Interviewer: The target is a barstar (barnase inhibitor) domain-containing protein from Paenibacillus: MLSNIKELFGDLDFFSKQVAEADLSTIMFEKYDFSKGYMAIDTIFTKCDQFLNLKEAFAAIFCKELHDMHEWDISTQHSPDDLQWIKAIKEIWIPENYLKFEGIQLEFVDVNNFIKKVEYDLESLNVTKTAANNFFMKITENPEVIRLKKGHVYDKFFCQNNDYYFIYEWGIYA

The starting antibody Fv, numbered sequentially along each chain, is: VH: QVQLQESGPGLVKPSQTLSLTCSFSGFSLTGSRSSVGWIRQPSGKGLEWLAHIENDDEKDYNPSLKSRLTISKDTSKNQVSLKITSVTAADTAVYFCARSSIGETLDFDWGQGTLVTVSS VL: DIQMTQSTSSLSASVGDRVTITCRASQDINNLLSWYQQKPGKAVKLLIYYASNLASGVPSRFSGSGSGTDYTLTISSLQQEDFATYFCLQILDLPLTFGQGTKLEIK

The predicted pose of the binder on its target:
């Protein structure tokens, strides 16, 4: 998993094209989001069987994340074949404003440490495992975990288990 | 570069409605989790959080003032507005707007503040 | 509402002194506490976030410590530009609440 993600970031043309050409209407995603005050957990799940490989899945989740986070109007300002749109994604959104490539730290994470973090984050939001049972069962079912970025009050993971690819993002506004 | 600028009436008479506008640049209230909120400070006193509005139009108000507060946004103009009804001398303060978003640090981007005086 | 208490409203010290300012929360806030500096007529400046992390561009003489309900801001060697009011802020829950402030006066 880690080598494939590293290769994807090294192939910016492929990554940008996958993001620009993603048809989100044909891909099923499940989102589980929790917040309290200025603390938030945002997650996006997609079933593994919708994709030929991990690189396609990562690009699709990233496109969904970009679309949802910005509400920025990919569909209203550009056609799917618009070279200006592909250029803007490749030159502005991926390297400068959205991915922040210089800040990305790609590393394996011990599954037990990841599960402890998820439990701690839910507890901080006063969300019990029982109240979030479906989410918790999906996220803790034997995942392989890659940290994408870490800060003092920010953490982002890309994960895979038998059934799902998913992003787990935790952070504090401010 | 993120910038926020408050504008308000300067002077408001008691019982009237105070209207404040925060105009901002260098970000928008679309997409990723972000908010613009209002904090006030009476002269020589502490800071009081009033309200915020998020990118998805979720709003929260300080419970002690909720019945008098209305926050709204105009994303096409990059503006957030706050109204405070039935003002009294206790509402005299410097009013700040501030932006927050998910990031590496817990740092609000603050405006310069605008003084509002409630006086006959 | 989570109450934040700074028991000392003003404090006098000399340049070079070690200064400690305390803040107590009415409940455990899981280190979701910031320290701010405010000079007259200005907005606040972040010094410390998540109880102990130094904000960008803030001198290393500033430090934060504590956990649970009890938090401390320390200035290891007071400088003339540190003359200001200091506030704690909790961000665990709404409404966001500030301590009343501690005014640091230089003798």
């Amino acid at each position: 998993m880690l080598s494939n993600i590293k290769e994807l970031f090294g192939d910016l043309d492929f990554f940008s094209k996958q993001v620009a050409e993603a048809d989100l209407s044909t891909i099923m995603f499940e989102k589980y989001d929790f917040s309290k005050g200025y603390m938030a957990i945002d997650t996006i799940f997609t079933k593994c069987d919708q994709f030929l490989n991990l690189k396609e899945a990562f690009a699709a989740i990233f496109c969904k994340e970009l679309h949802d986070m910005h509400e920025w109007d990919i569909s209203t300002q550009h056609s799917p074949d618009d070279l200006q749109w592909i250029k803007a994604i490749k030159e502005i959104w991926i390297p400068e404003n959205y991915l922040k490539f210089e800040g990305i730290q790609l590393e394996f994470v011990d599954v037990n440490n990841f599960i402890k973090k998820v439990e701690y984050d839910l507890e901080s939001l006063n969300v019990t495992k029982t109240a979030a049972n479906n989410f918790f069962m999906k996220i803790t079912e034997n995942p392989e975990v890659i940290r994408l970025k870490k800060g003092h009050v920010y953490d982002k993971f890309f994960c895979q288990n038998n059934d799902y690819y998913f992003i787990y993002e935790w952070g504090i506004y401010a | 570069q993120v910038q926020l600028q408050e504008s308000g009436p300067g002077l408001v008479k008691p019982s009237q409605t105070l209207s404040l506008t925060c105009s901002f640049s260098g970000f928008s209230l679309t997409g990723s989790r972000s908010s613009v909120g209002w904090i006030r400070q009476p002269s020589g006193k502490g800071l009081e959080w009033l309200a915020h509005i998020e990118n998805d139009d979720e709003k929260d108000y300080n419970p002690s003032l909720k019945s008098r507060l209305t926050i709204s946004k105009d994303t096409s103009k990059n503006q957030v507005s706050l109204k405070i009804t039935s003002v009294t001398a206790a509402d005299t303060a410097v009013y700040f707007c501030a932006r927050s978003s998910i990031g590496e640090t817990l740092d609000f981007d603050w405006g310069q503040g605008t003084l509002v005086t409630v006086s006959s | 509402d989570i109450q934040m208490t700074q028991s000392t409203s003003s404090l006098s010290a000399s340049v070079g002194d070690r200064v400690t300012i305390t803040c107590r929360a009415s409940q455990d806030i899981n280190n979701l506490l910031s320290w701010y500096q405010q000079k007259p007529g200005k907005a606040v400046k972040l010094l410390i976030y998540y109880a102990s992390n130094l904000a960008s561009g803030v001198p290393s003489r500033f430090s934060g410590s504590g956990s649970g309900t009890d938090y401390t801001l320390t200035i290891s060697s007071l400088q003339q530009e540190d003359f200001a009011t200091y506030f704690c802020l909790q961000i665990l829950d709404l409404p966001l609440t500030f301590g009343q402030g501690t005014k640091l006066e230089i003798k």

Designer: Every structure and every effect on binding here is a computed prediction, not a measurement.

Interviewer: The first step is heavy-chain S35I, in CDR-H1, where the serine only grazes target Tyr38. What happens to binding?

Designer: It is predicted to improve, so this becomes the parent sequence. Ile35 rests against target Tyr38 and Tyr173, and a branched hydrocarbon probably suits those rings better than a small polar group. The pose also shifts: heavy-chain Lys73 gains a salt bridge to target Glu71, and light-chain Tyr49 and Tyr50 gain packing, while heavy-chain Arg33 and Ser100 lose some. The benefit may therefore extend beyond one side chain.

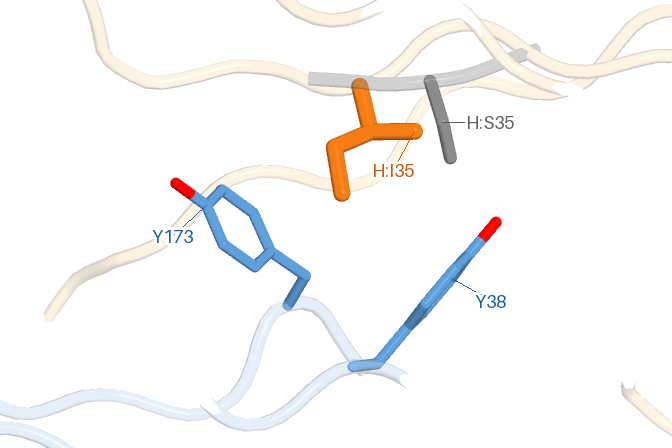
Heavy-chain S35I, with the old side chain gray, the new one orange, and target Tyr38 and Tyr173 blue. Throughout, dashed lines are the polar contacts of just the one model drawn; the description keeps to bonds found in a majority of the models.

Interviewer: Light-chain Tyr50, in CDR-L2, lies against target Val153 and Ile172. Is the effect of Y50I on affinity positive, negative or null?

Designer: Negative, by prediction, so tyrosine stays. Isoleucine reaches the same two residues, but light-chain Leu32 loses target Ile172 and light-chain Ile91 loses target Ala174. The broad ring may help seat its neighbours.

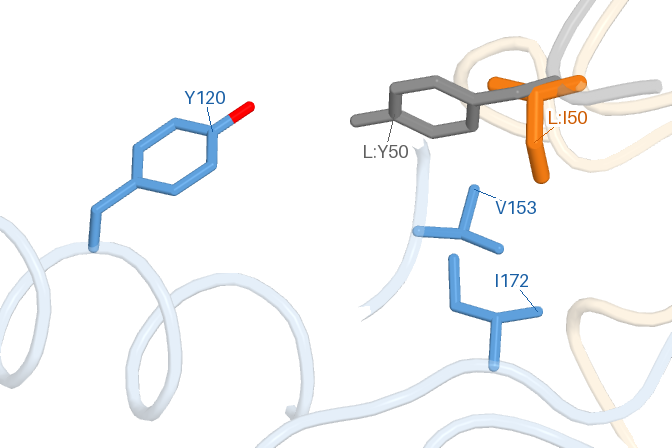
Light-chain Y50I beside target Tyr120, Val153 and Ile172.

Interviewer: Heavy-chain Asn55, in CDR-H2, just brushes target Met69. Is N55T deleterious to binding?

Designer: No, it is modelled as neutral and is not kept. Threonine makes similarly faint contact, with target His70, which suggests that little depends on this position.

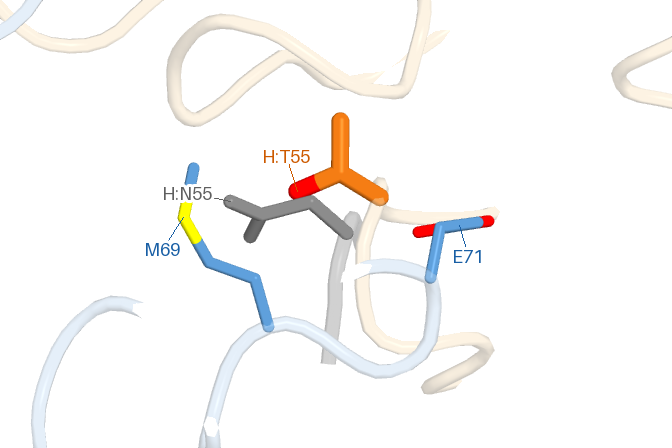
Heavy-chain N55T with target Met69 and Glu71.

Interviewer: In CDR-H3, heavy-chain Gly103 hardly meets target Tyr154. Suppose I say G103S would impair recognition. True?

Designer: True, recognition is expected to suffer, and glycine remains. Serine only skims target Val153, Tyr154 and Ile172. Heavy-chain Arg33 gains contact with target Tyr173 as heavy-chain Ser100 loses it, and heavy-chain Asp57 comes near target Glu71. Repulsion between those acids could contribute, as could losing glycine's backbone freedom.

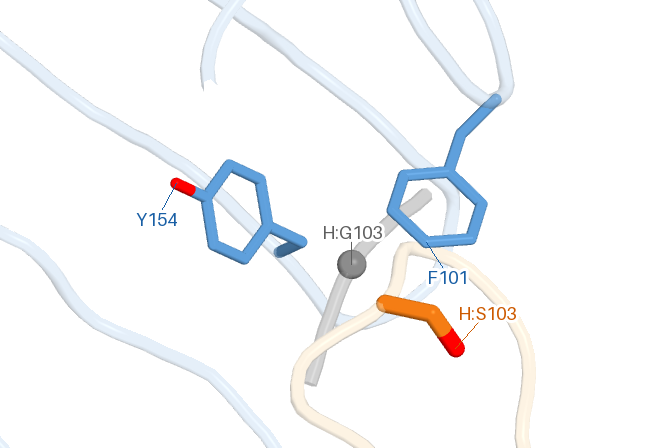
Heavy-chain G103S with target Phe101 and Tyr154.

Interviewer: Back to heavy-chain Asn55 and its faint contact with target Met69. With N55F, does the binder become less sticky?

Designer: No, it is predicted to be about equally sticky, so the parent sequence stands. The ring only grazes target Tyr173, probably burying too little surface to matter.

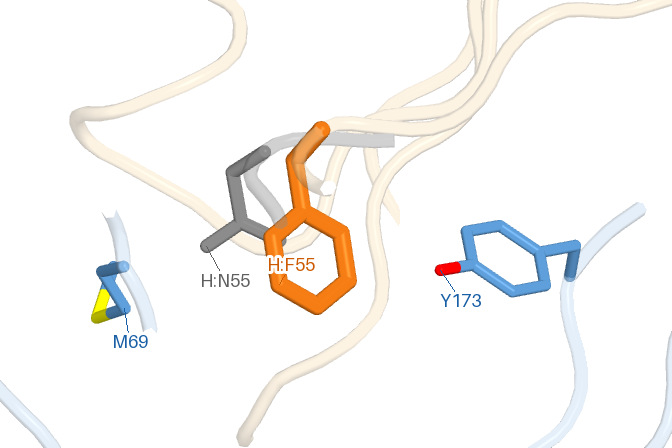
Heavy-chain N55F with target Met69 and Tyr173.

Interviewer: Light-chain Ile91, in CDR-L3, contacts target Tyr38 and Ala174 and shares a backbone hydrogen bond with that tyrosine. What happens to binding with I91F?

Designer: Predicted binding stays level, and isoleucine is retained. Phenylalanine preserves those contacts, while small gains and losses elsewhere may cancel. A bond between backbones needs no particular side chain, which could explain the tolerance.

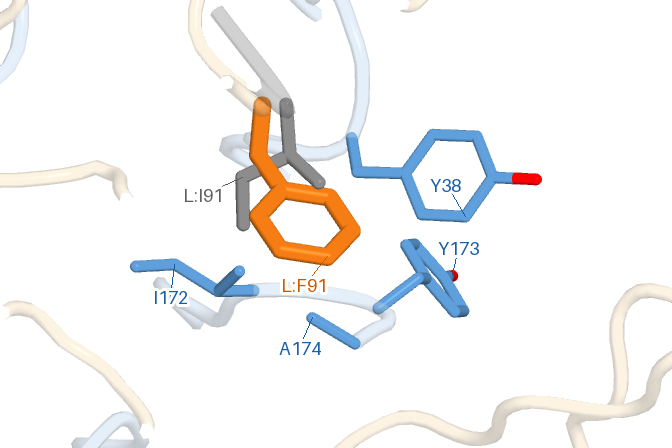
Light-chain I91F with target Tyr38, Ile172, Tyr173 and Ala174.

Interviewer: Light-chain Tyr49, a framework residue, leans on target His152 and Val153. Is the effect of Y49F positive, negative or null?

Designer: Null, as computed, so the change is left behind. Phenylalanine touches the same pair, and heavy-chain Phe108 picks up target Ala174. The ring seems to do the work here without needing the hydroxyl.

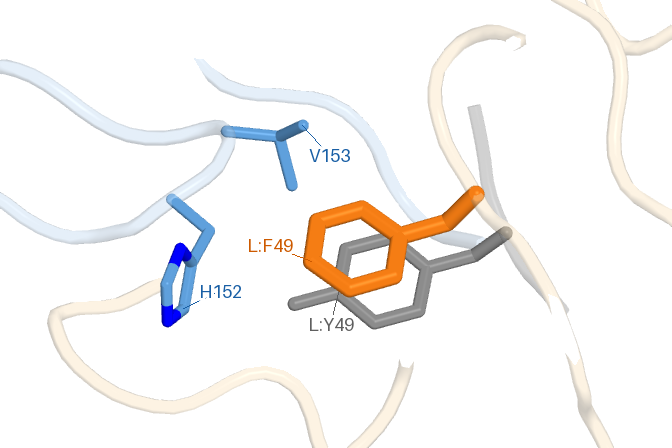
Light-chain Y49F beside target His152 and Val153.

Interviewer: Heavy-chain Arg33, in CDR-H1, sits against target Asp42 and forms salt bridges with it and target Glu169. Is R33Y deleterious?

Designer: Yes, it is predicted to be, so arginine stays. Tyrosine loses both salt bridges and scarcely reaches target Glu169 and Tyr173. A neutral ring probably cannot replace a positive charge beside two carboxylates, even though heavy-chain Glu104 gains a backbone hydrogen bond to target His152.

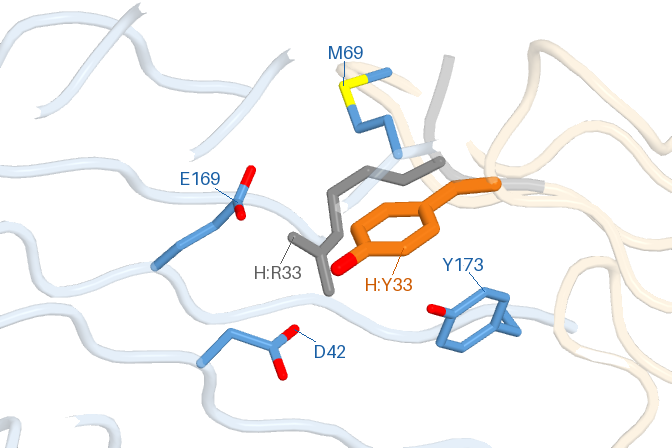
Heavy-chain R33Y with target Asp42, Met69, Glu169 and Tyr173.

Interviewer: Heavy-chain Leu106, in CDR-H3, rests on target Ala174. Is it true that L106I would impair recognition?

Designer: Not true; modelled recognition holds steady, and the parent sequence is unchanged. Isoleucine keeps target Ala174 and adds Val153, but light-chain Ile91 loses its contact with that alanine. It looks like an even trade between similar side chains.

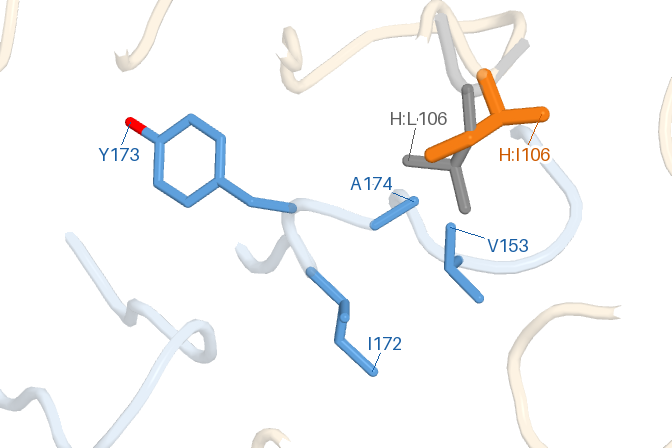
Heavy-chain L106I with target Val153, Ile172, Tyr173 and Ala174.

Interviewer: Light-chain Leu92, in CDR-L3, lies against target Lys36 and makes a backbone hydrogen bond with target Gly37. Does L92Y make the binder less sticky?

Designer: No, it is predicted to become stickier, and the change joins the parent sequence. Tyrosine keeps both interactions, and heavy-chain Phe108 gains target Ala174. That gain also appears in steps that bring no benefit, so the contacts alone do not explain this result. An aromatic face may suit lysine's long, positively charged side chain better.

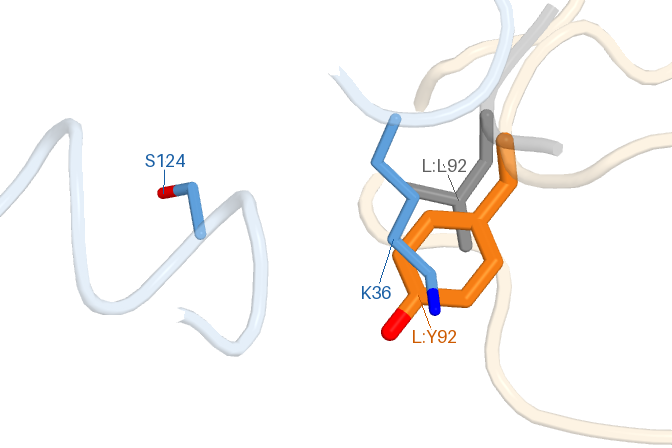
Light-chain L92Y with target Lys36 and Ser124.

Interviewer: In the same loop, light-chain Leu96 presses against target Tyr38. What happens when the binder carries L96T?

Designer: Binding is expected to deteriorate, so leucine is kept. Threonine still meets the ring, but heavy-chain Ile35 no longer does, and heavy-chain Ser100 loses a hydrogen bond to the backbone of target Ala174. A shorter, more polar residue probably loosens the hydrophobic enclosure around target Tyr38.

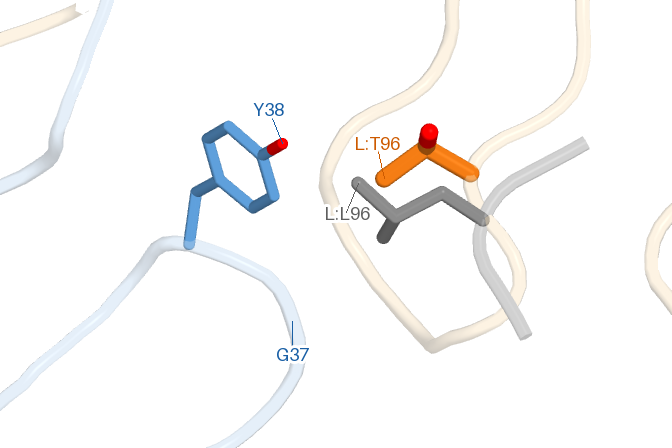
Light-chain L96T beside target Gly37 and Tyr38.

Interviewer: Heavy-chain Ile35 spans target Tyr38 and Tyr173. Is the effect of I35Y on affinity positive, negative or null?

Designer: The computed effect is negative, and isoleucine stays. Tyrosine touches both rings, but the pose moves. Heavy-chain Ser100 switches its hydrogen bond from the backbone of target Ala174 to that of Tyr173, and heavy-chain Ile102 loses target Gly171. Some packing is gained elsewhere, yet tyrosine seems too bulky for a space that serine underfills.

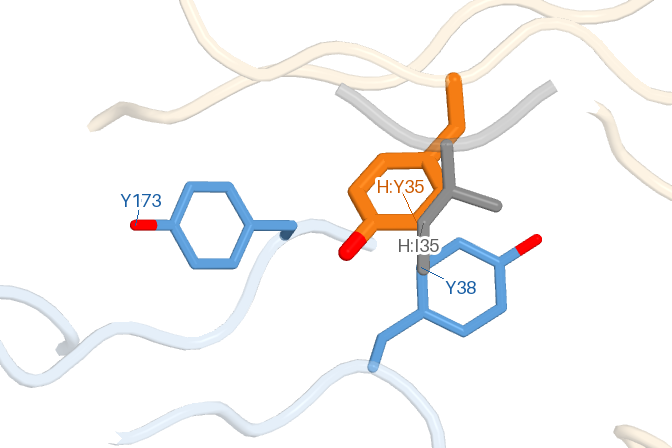
Heavy-chain I35Y with target Tyr38 and Tyr173.

Interviewer: Light-chain Asn30, in CDR-L1, has only glancing contact with target Ser124. Is N30G deleterious?

Designer: No, it is predicted to be neutral and is not carried forward. Glycine has no consistent contact with the target, and the asparagine probably offers little to lose. New hydrogen bonds from the heavy chain to target His70 and Glu102 bring no evident benefit.

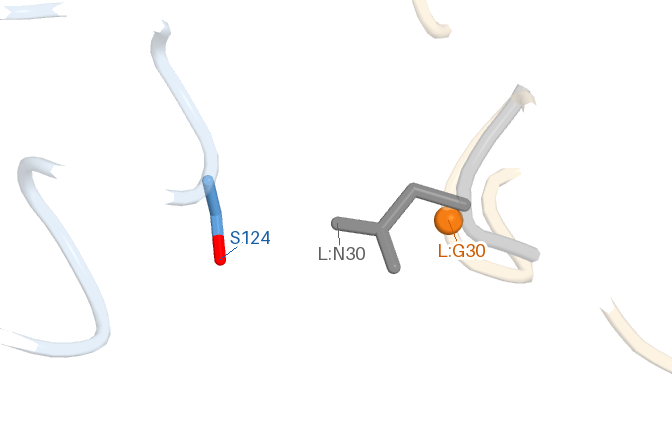
Light-chain N30G with target Ser124.

Interviewer: Heavy-chain Ile102, in CDR-H3, lies along target Gly171, Ile172 and Tyr173. Take the statement that I102F would impair recognition. True?

Designer: Not true; recognition is predicted to improve, making this the parent sequence. Phenylalanine keeps those contacts and extends to target Ala40, Tyr154, Glu169 and Trp170. A flat ring probably covers these strands more fully, with target Gly171 leaving it room. Nearby, heavy-chain Arg33 gains a hydrogen bond and packing with target Tyr173. Heavy-chain Ser101 takes over from Ser100 in bonding to the backbone of target Ala174, while heavy-chain Leu106 loses packing.

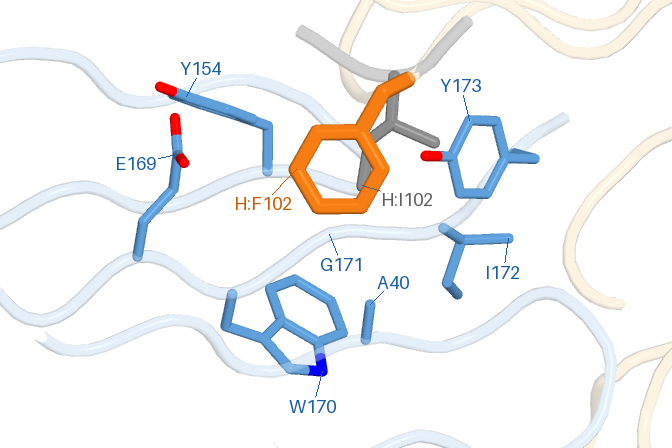
Heavy-chain I102F with target Ala40, Tyr154 and Glu169 through Tyr173.

Interviewer: Heavy-chain Ser34, in CDR-H1, only skims target Tyr173. With S34D, does the binder become less sticky?

Designer: No, it is modelled as about equally sticky, and serine remains. Aspartate makes the same marginal contact, so its charge probably lies outside the closely packed region.

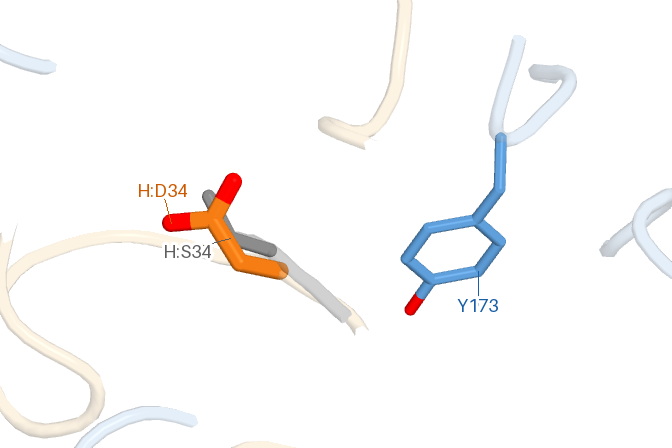
Heavy-chain S34D with target Tyr173.

Interviewer: Heavy-chain Glu104, in CDR-H3, lightly brushes target Gly151, Val153 and Tyr154. What does E104P do to binding?

Designer: Binding is expected to stay level, so the parent sequence stands. Proline settles against target Lys149 and Tyr154, but heavy-chain Ser101 and Gly103 lose their backbone hydrogen bonds to target Ala174 and Ile172. The added packing and a restored hydrogen bond from heavy-chain Ser100 may offset those losses.

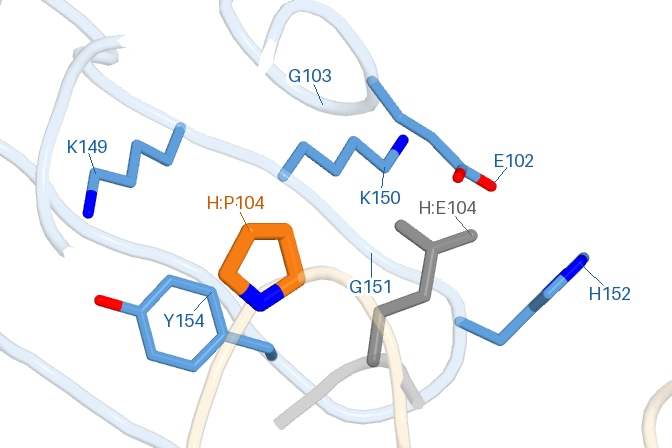
Heavy-chain E104P with target residues including Lys149, Gly151, His152 and Tyr154.

Interviewer: Heavy-chain Gly31, in CDR-H1, is just within reach of target His70, Trp93 and Glu96. Is G31S deleterious?

Designer: No, the prediction is neutral, and the change is not adopted. Serine grazes target His70, Ile92 and Glu96, apparently fitting without finding a firm partner for its hydroxyl.

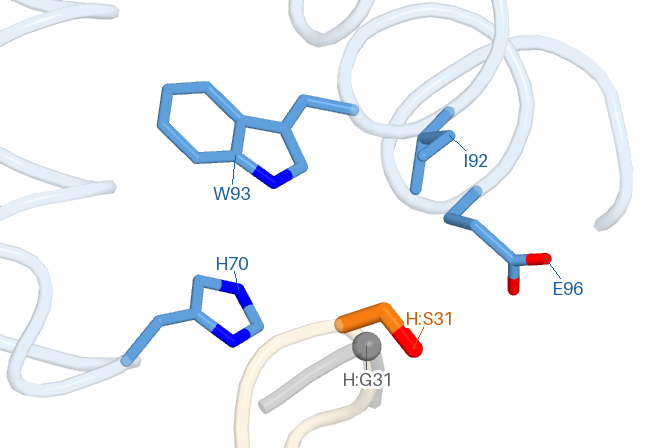
Heavy-chain G31S with target His70, Ile92, Trp93 and Glu96.

Interviewer: Which design comes out best overall?

Designer: The one carrying heavy-chain S35I+I102F and light-chain L92Y. It is predicted to bind far better than the start, and its interface is modelled with confidence. Its sequence is: VH: QVQLQESGPGLVKPSQTLSLTCSFSGFSLTGSRSIVGWIRQPSGKGLEWLAHIENDDEKDYNPSLKSRLTISKDTSKNQVSLKITSVTAADTAVYFCARSSFGETLDFDWGQGTLVTVSS VL: DIQMTQSTSSLSASVGDRVTITCRASQDINNLLSWYQQKPGKAVKLLIYYASNLASGVPSRFSGSGSGTDYTLTISSLQQEDFATYFCLQIYDLPLTFGQGTKLEIK

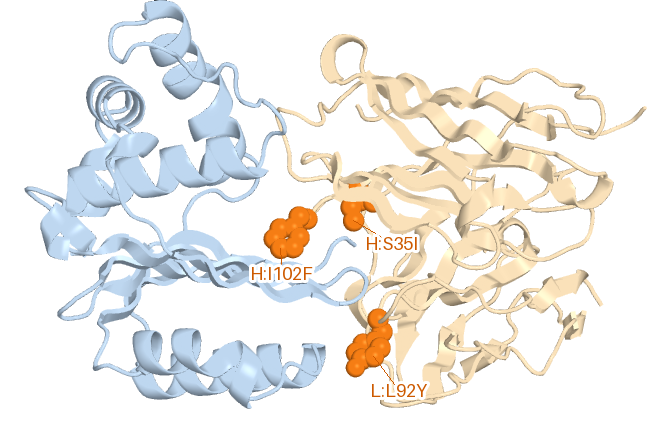
The whole final complex, with the target pale blue, the binder pale orange and the side chains that differ from the start as orange spheres.

Interviewer: What does this target want from a binder?

Designer: The predictions favor well-fitted hydrophobic side chains around target Tyr38 and the stretch from Gly171 to Ala174. That means a medium aliphatic residue at heavy-chain 35, an aromatic ring at heavy-chain 102 and leucine at light-chain 96. Around that core, they favor a positive charge at heavy-chain 33 facing target Asp42 and Glu169, tyrosine at light-chain 50 over target Val153 and Ile172, and tyrosine at light-chain 92 beside target Lys36. Backbone hydrogen bonds from CDR-H3 and CDR-L3 complete the modelled fit.

They argue against tyrosine at heavy-chain 33 or 35, serine in place of heavy-chain Gly103, isoleucine at light-chain 50 and threonine at light-chain 96. Several of these keep their own contacts while disturbing their neighbours', so a change is best judged across the whole interface. The changes tried at the fringe, at heavy-chain 31, 34, 55 and 104 and light-chain 30, leave predicted binding about the same, as do the conservative swaps at light-chain 49 and 91 and heavy-chain 106.